Side-chain swaps in an antibody Fv directed at CutA

The target was the bacterial divalent-cation tolerance protein CutA: MEEGGNVTVLFTTVPDQETAVKIGEALVTESLAACCTIIPNVQSIYKWEGEVQHEAELLLMIKTTQVGYSELHDRLIELHPYGLPELLALPVPYGSEPYLEWIRESIR

The starting Fv, numbered sequentially along each chain, was: VH: EVKLLESGGGLVKPGGSLKLSCTASGIAFSRYEMSWVRQIPEKRLEWVASIDDDGDTYYPDSVAGRFTISRDNVRNILYLQMSSLRSEDTALYYCARAVKFDYWGQGTLVTVSS VL: DIVMTQAAFSNPVTLGTSASISCRSTKSGSNPRNAPVLYWYLQKPGQSPQLLIYQNSLRASGVPNRFSSSGSGTDFTLRISRVEAEDVGVYYCAQRLEDLYTFGGGTKLEIK

This is the structural model for those sequences.
Amino acid sequence: MEEGGNVTVLFTTVPDQETAVKIGEALVTESLAACCTIIPNVQSIYKWEGEVQHEAELLLMIKTTQVGYSELHDRLIELHPYGLPELLALPVPYGSEPYLEWIRESIR
Amino acid sequence: EVKLLESGGGLVKPGGSLKLSCTASGIAFSRYEMSWVRQIPEKRLEWVASIDDDGDTYYPDSVAGRFTISRDNVRNILYLQMSSLRSEDTALYYCARAVKFDYWGQGTLVTVSS
Amino acid sequence: DIVMTQAAFSNPVTLGTSASISCRSTKSGSNPRNAPVLYWYLQKPGQSPQLLIYQNSLRASGVPNRFSSSGSGTDFTLRISRVEAEDVGVYYCAQRLEDLYTFGGGTKLEIK
Repeated sequence: MEEGGNVTVLFTTVPDQETAVKIGEALVTESLAACCTIIPNVQSIYKWEGEVQHEAELLLMIKTTQVGYSELHDRLIELHPYGLPELLALPVPYGSEPYLEWIRESIR
Repeated sequence: EVKLLESGGGLVKPGGSLKLSCTASGIAFSRYEMSWVRQIPEKRLEWVASIDDDGDTYYPDSVAGRFTISRDNVRNILYLQMSSLRSEDTALYYCARAVKFDYWGQGTLVTVSS
Repeated sequence: DIVMTQAAFSNPVTLGTSASISCRSTKSGSNPRNAPVLYWYLQKPGQSPQLLIYQNSLRASGVPNRFSSSGSGTDFTLRISRVEAEDVGVYYCAQRLEDLYTFGGGTKLEIK
């Protein structure tokens, strides 16, 4: 129960739709994620080497579990085109239990 | 158990051609980028080719236009076709799984000599 | 062109003490899209290379936590605490940038 009970949402940003779909399909097909939601038309604003940068990107929201995170992380690094990709994980302490259970059952 | 096994090395004269093979087992071969890395007998490692899961290929300038990497995802075989060989291509050629090179074969020796 | 520079030899170390191996790149990081990614490998005598560190600082499976990598920009260090006899070999750094890979010349670790 505890090993499979902690649903986690992972966020990453990608440069284009083709990349988002490729990563999302791979993670779902390999049962590393239950679902990958693509959020288009985002802008990342950050400072790099003293200058503020503006990057048009897409946000990929990945639904998985804490138990599967390590393998998913390594696989995402292999697939991701950036050298230093955004990889942030947030726990999901509450949610619709049937939906949370579906996520857990979808992960290997 | 992951196994990568190279073959096809040998002695070749400058200007000649040679085709290397690497048989992979114990991995989902078609999912991964695969690479050839060579080691000059004195210790130096040099990356020479990669082919990703989409079939896109990458080469350093030292071999571009002379070497061609390819893959057979049905038989799980990685290939390196080498042409216009030079003495500086003499090396032990490894097959490895990219991008982190966590699995390597034992290597196959290519000697380019008059 | 990227060049990865390593000294060919480390100072010989006593078993149980720490060793450090340096690596310098001619190409520094750019924005997160184009940032170079650093790797470390160990090649023991008569063997193929084995992965130690990937993604700048992550230890590969089975690599003990006495191995660590630090540094940024162009200067990187592999540290080995409590050196053991099995750590003898040649340590290579490598950098991945824009789907191209470059290896350092290797640093031989010797035990006194």

All structures and binding effects described here were predicted by computation rather than measured.

The first design was heavy-chain K100M + light-chain S30P. Lys100 had formed a salt bridge with target Asp74, and Ser30 a backbone hydrogen bond to target Trp48. Once these swaps were introduced, the Fv became a tighter predicted binder and was kept as the incumbent, the basis for further swaps. Met100 packed against target Asp74 and Ile77, suggesting that nonpolar contact could replace the charge pair. Pro30 kept the backbone bond, although light-chain Pro32 lost its bonds to target Gly83 and Leu84.

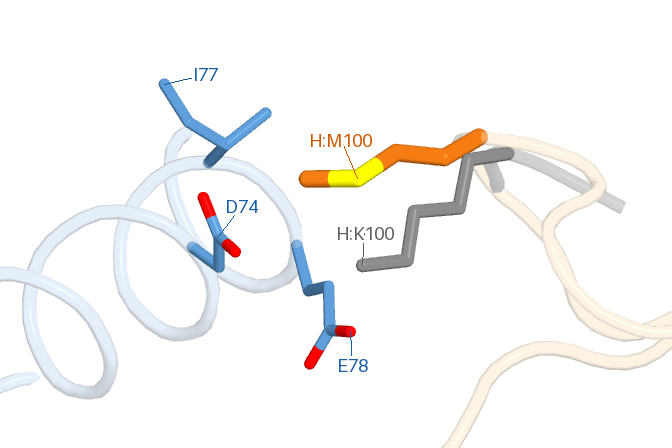
Heavy-chain K100M beside target Asp74, Ile77 and Glu78, with the old side chain gray, the new one orange and target residues blue. Dashes in these pictures mark polar contacts in a single prediction; the text goes by what most predictions agree on, which may be fewer bonds.

In light-chain A35V + N56W, the original Ala35 and Asn56 had only grazed target Gly83 and Leu84, respectively. This variant was predicted to be better able to bind and became the incumbent. Val35 lay against target Trp48 and Gly83, Trp56 covered target Gly83 and Leu84, and light-chain Pro32 recovered its backbone bonds. The larger hydrophobic side chains probably filled space around this target loop.

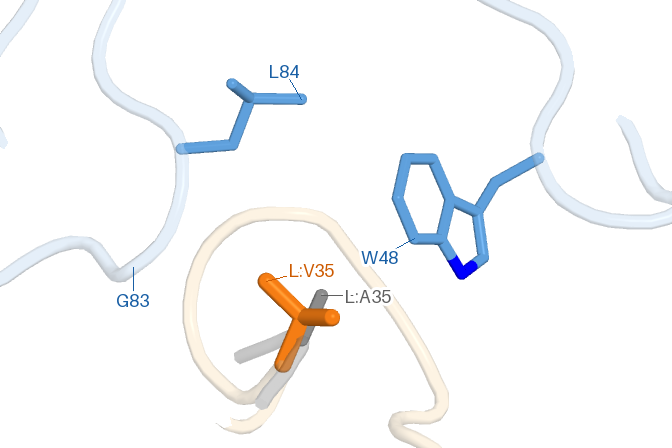
Light-chain A35V with target Trp48, Gly83 and Leu84.

Heavy-chain R31N + Y32W replaced an arginine salt-bridged to target Glu30 and a tyrosine resting on target Arg75 and Glu78. Placed in the incumbent, the pair shifted predicted binding very unfavorably. Both new residues preserved the packing, but the Glu30 bridge disappeared, as did one between light-chain Arg33 and target Glu55. The lost charge pairs were a likely cause.

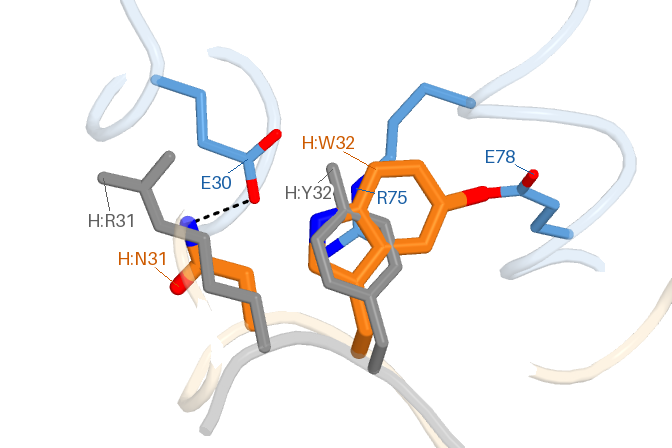
Heavy-chain R31N + Y32W with target Glu30, Arg75 and Glu78.

Next came light-chain P32M + Y54I. Pro32 had contacted target Tyr46 and Trp48 while bonding to the target backbone, and Tyr54 had hydrogen-bonded to target Asp74. As modelled, the design was a large loss for binding. It could not be placed reliably on CutA, so no contacts explained the result, although isoleucine lacks tyrosine's bonding hydroxyl.

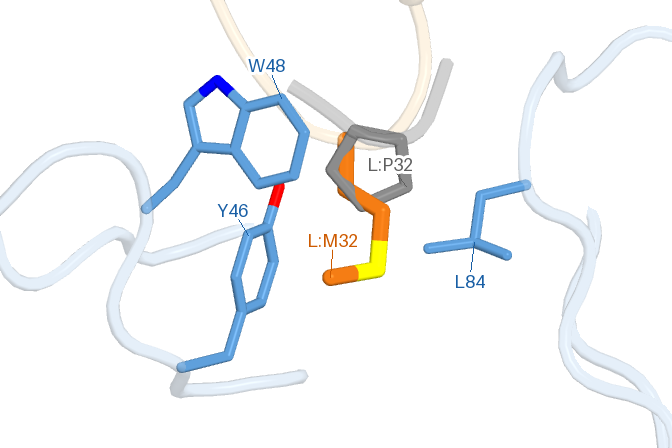
Light-chain P32M with target Tyr46, Trp48 and Leu84.

Heavy-chain Y32L + D54E was combined with light-chain G29S + R33G. Tyr32 had touched target Arg75 and Glu78, Asp54 had paired with target Lys22, and the Gly29 backbone had bonded to target Trp48. Arg33 had engaged target Glu55, Ala56, Tyr82 and Gly83. With these swaps, the Fv became a far weaker predicted binder, of uncertain orientation. Removing the arginine's network was plausibly costly, but that swap was not isolated.

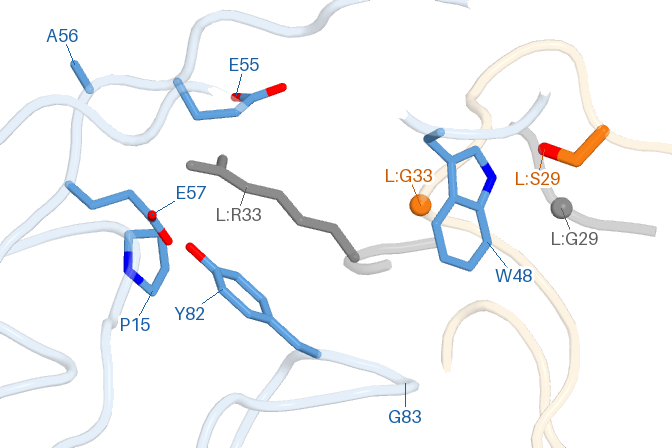
Light-chain R33G + G29S laid onto the incumbent's pose, near target Trp48, Glu55 and Tyr82.

Light-chain V35I + Q55R altered the valine lying on target Trp48 and Gly83, and a glutamine that touched target Ile77 and bonded to the Gly83 backbone. The variant was expected to be much less able to bind. No dependable complex emerged, leaving crowding by the larger side chains a conjecture.

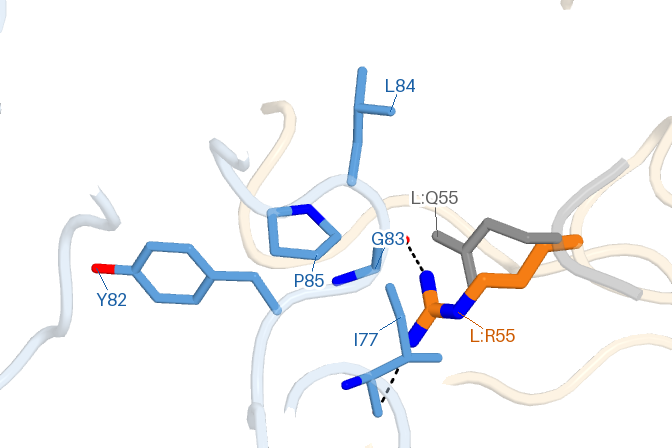
Light-chain Q55R with target Ile77 and Tyr82 through Pro85.

Heavy-chain D53N + light-chain V35R changed an aspartate paired with target Lys22 and the same valine on Trp48 and Gly83. In the incumbent, these swaps moved computed binding sharply downward. Asn53 held target Lys22 by only a hydrogen bond, and Arg35 reached target Trp48 but not Gly83. Light-chain Gly29 and Arg33 also lost bonds to target Trp48 and Tyr82, respectively. Weaker charge pairing and a disturbed light-chain loop may both have contributed.

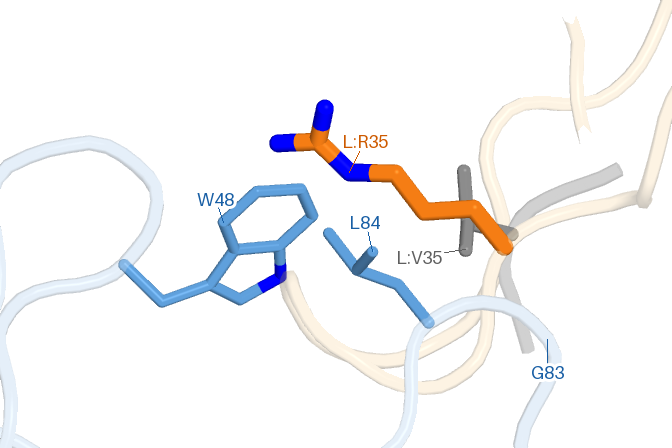
Light-chain V35R with target Trp48, Gly83 and Leu84.

In heavy-chain V99R + light-chain Q55Y, Val99 had brushed target Ile77 and Glu78, while Gln55 had met target Ile77 and Gly83. Judged by the prediction, this was a loss for binding. Arg99 bonded to the target backbone at Glu78 and His80, and Tyr55 contacted target His73, Ile77 and Pro85. These additions apparently did not repay the loss of the Gly83 bond and of heavy-chain Met100's packing on target Asp74 and Ile77.

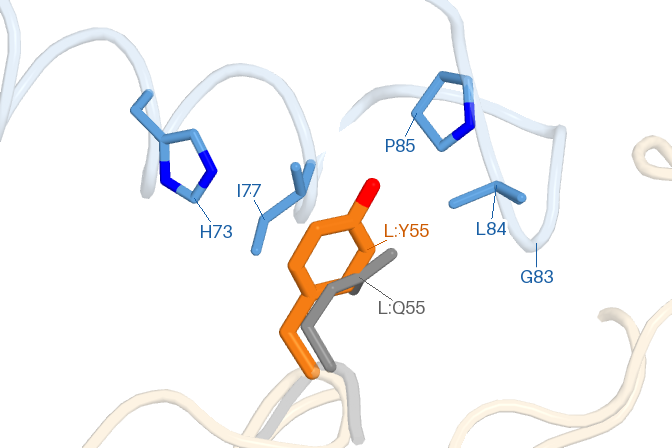
Light-chain Q55Y with target His73, Ile77, Gly83 and Pro85.

Light-chain Y54V + Q55L exchanged residues hydrogen-bonded to target Asp74 and Gly83, respectively. Once both swaps were made, the Fv became a much weaker binder in the model. Its placement was unresolved, but neither aliphatic side chain could have supplied the original bond.

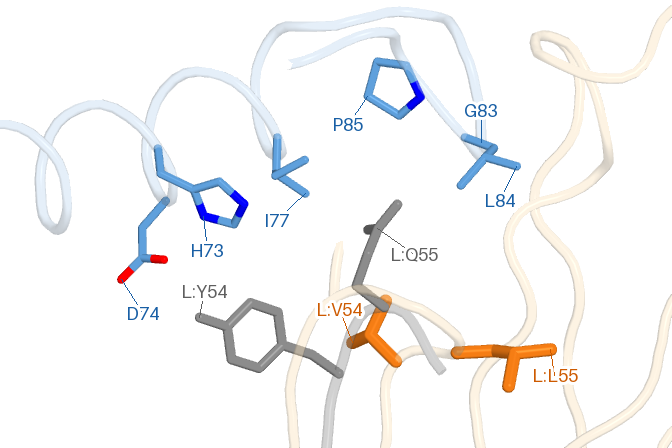
Light-chain Y54V + Q55L with target Asp74, Ile77 and Gly83.

Light-chain P30W + Y54N replaced a proline whose backbone bonded to target Trp48 and the tyrosine on target Asp74. The variant was predicted to leave the Fv far less able to bind, and gave no trustworthy geometry. Asparagine may have been too short to replace tyrosine, or tryptophan too bulky for the loop.

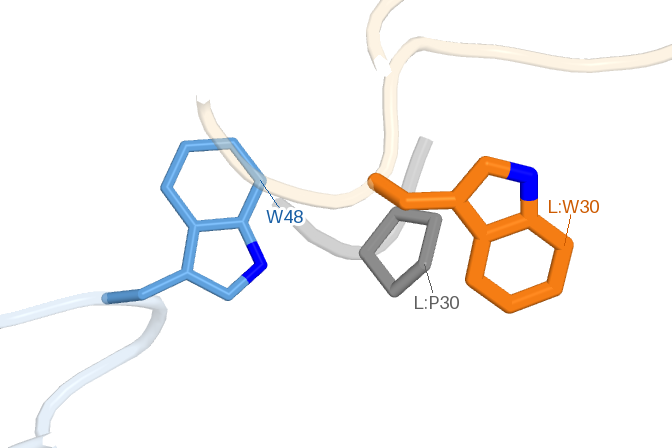
Light-chain P30W with target Trp48.

Heavy-chain D53A + light-chain R33L involved the salt-bridge partners of target Lys22 and Glu55; Arg33 had also bonded to target Ala56, Tyr82 and Gly83. Added to the incumbent, the pair produced a large unfavorable shift in predicted binding. New contacts could not be assigned, though the removal of complementary charges offered a plausible reason.

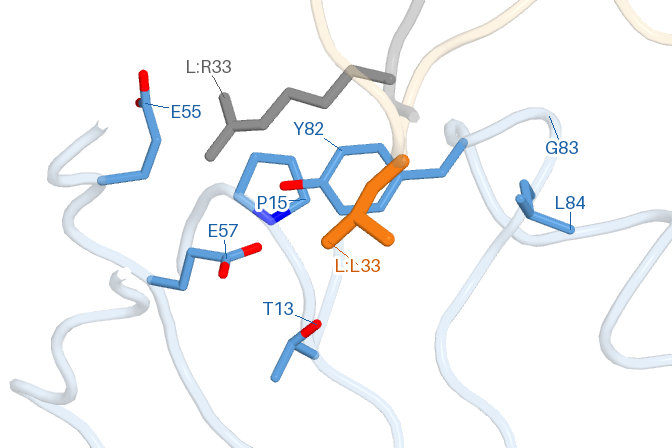
Light-chain R33L with target Glu55, Tyr82 and Gly83.

In heavy-chain V99N + light-chain N31D, Val99 had lightly touched target Ile77 and Glu78, and Asn31 had skimmed target Tyr46 and Trp48. The computed result amounted to a loss for binding. Asn99 bonded to the backbone of target Glu78, but heavy-chain Met100 moved from target Asp74 and Ile77 to Glu78. Asp31 packed against target Trp48 close to Glu55, where like charges probably repelled.

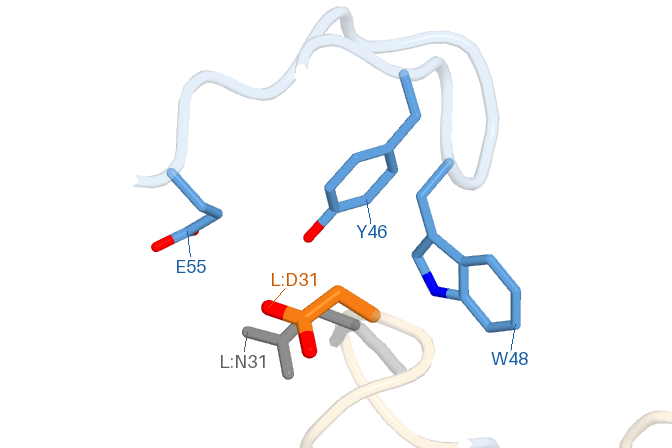
Light-chain N31D with target Tyr46, Trp48 and Glu55.

Heavy-chain R31Q + Y32Q revisited the arginine paired with target Glu30 and the tyrosine against target Arg75 and Glu78. With both glutamines introduced, the Fv became a far weaker predicted binder. No reliable arrangement was found; the missing charge, the missing ring or both could have been responsible.

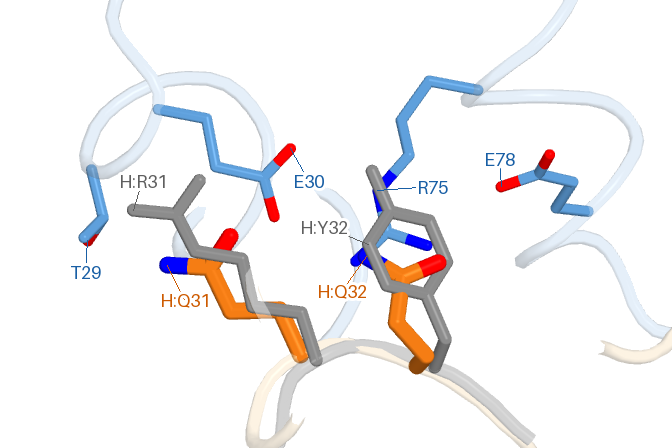
Heavy-chain R31Q + Y32Q with target Glu30, Arg75 and Glu78.

Heavy-chain A98S accompanied light-chain P30I + N31S + P32R. Ala98 had made no stable contact, Pro30 had bonded to target Trp48, and Asn31 had skimmed target Tyr46 and Trp48, against which Pro32 rested. This variant was expected to be better able to bind and became the incumbent. Arg32 retained the proline's contacts and added salt bridges to target Glu55 and Glu57, a backbone bond to Tyr46 and packing on Leu84. Ile30 and Ser31 made marginal contact, and Ser98 none that persisted. Arginine's fit to this acidic, aromatic patch was the likeliest explanation, though it was not tested alone.

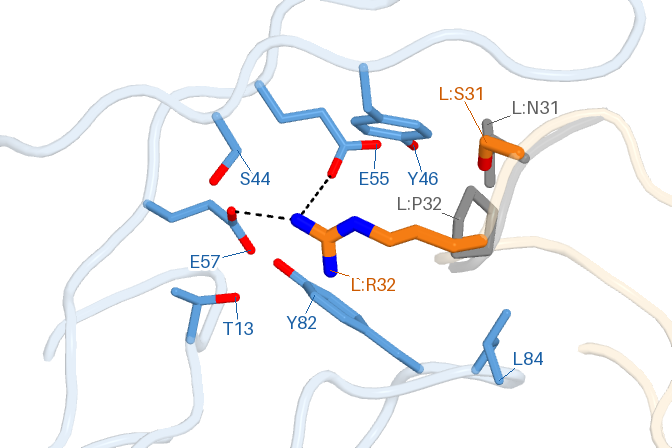
Light-chain N31S + P32R with target Tyr46, Glu55, Glu57 and Leu84.

Heavy-chain E33T + F101M changed two residues without lasting target contacts. Placed in the incumbent, the swaps shifted predicted binding favorably and were retained. The Thr33 backbone and heavy-chain Ser98 now hydrogen-bonded to target Glu78, and heavy-chain Asp102 no longer sat near that like charge. Met101 made no stable contact. Less acidic surroundings may have suited target Glu78, although an indirect effect of the methionine remained possible.

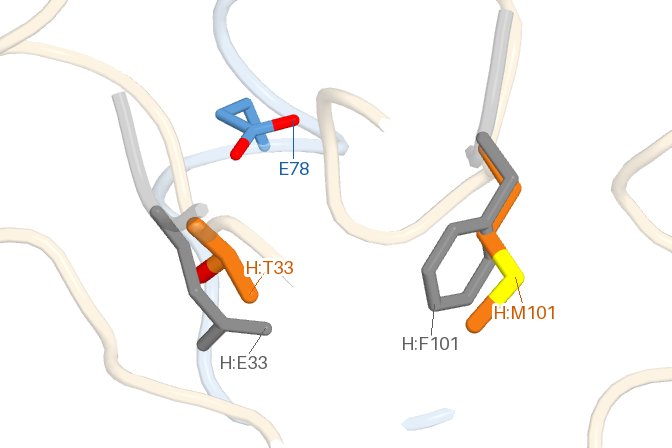
Heavy-chain E33T + F101M with target Glu78.

Heavy-chain Y32K + D54T replaced the tyrosine on target Glu78 and an aspartate paired with target Lys22. On the evidence of the model, this was a loss for binding. Lys32 still lay against target Glu78 but formed no salt bridge, while Thr54 scarcely reached target Lys22. An existing charge pair thus seemed to have been given up without compensation.

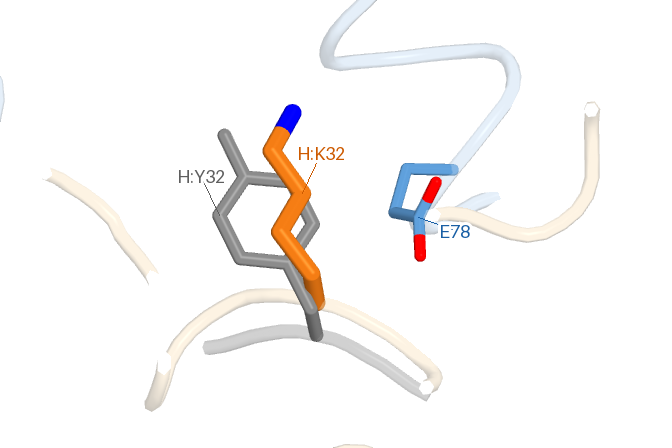
Heavy-chain Y32K with target Glu78.

The best design overall carried heavy-chain E33T + A98S + K100M + F101M and light-chain S30I + N31S + P32R + A35V + N56W. It had a confidently modelled interface and was predicted to bind far better than the starting Fv.

Its sequence was: VH: EVKLLESGGGLVKPGGSLKLSCTASGIAFSRYTMSWVRQIPEKRLEWVASIDDDGDTYYPDSVAGRFTISRDNVRNILYLQMSSLRSEDTALYYCARSVMMDYWGQGTLVTVSS VL: DIVMTQAAFSNPVTLGTSASISCRSTKSGISRRNVPVLYWYLQKPGQSPQLLIYQWSLRASGVPNRFSSSGSGTDFTLRISRVEAEDVGVYYCAQRLEDLYTFGGGTKLEIK

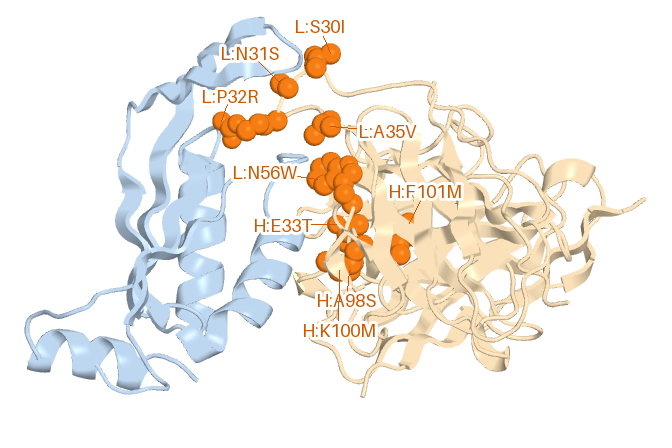
The final complex, with the target pale blue, the binder pale orange and side chains that differ from the start as orange spheres.

Because swaps were always grouped, preferences at single positions remained inferences. In the light chain, the predictions favored Arg32 against target Glu55, Glu57, Tyr46 and Trp48, and Arg33 against target Tyr82. They also favored compact Val35 and aromatic Trp56 around target Gly83 and Leu84, with Tyr54 bonding to target Asp74 and Gln55 beside target Ile77. In the heavy chain, they favored positive Arg31 opposite target Glu30, acidic Asp53 and Asp54 opposite target Lys22, and nonpolar Met100 on target Ile77. Target Glu78 was best accommodated by aromatic Tyr32 and small, neutral Thr33, Ser98 and Val99 of the heavy chain.

The predictions disfavored designs that removed the charge pairs with target Lys22 or Glu30, replaced heavy-chain Tyr32 or light-chain Arg33, Tyr54 or Gln55, enlarged light-chain Val35, or put an acid near target Glu55. Designs that gained hydrogen bonds at heavy-chain position 99 while drawing Met100 off target Ile77 also fared worse.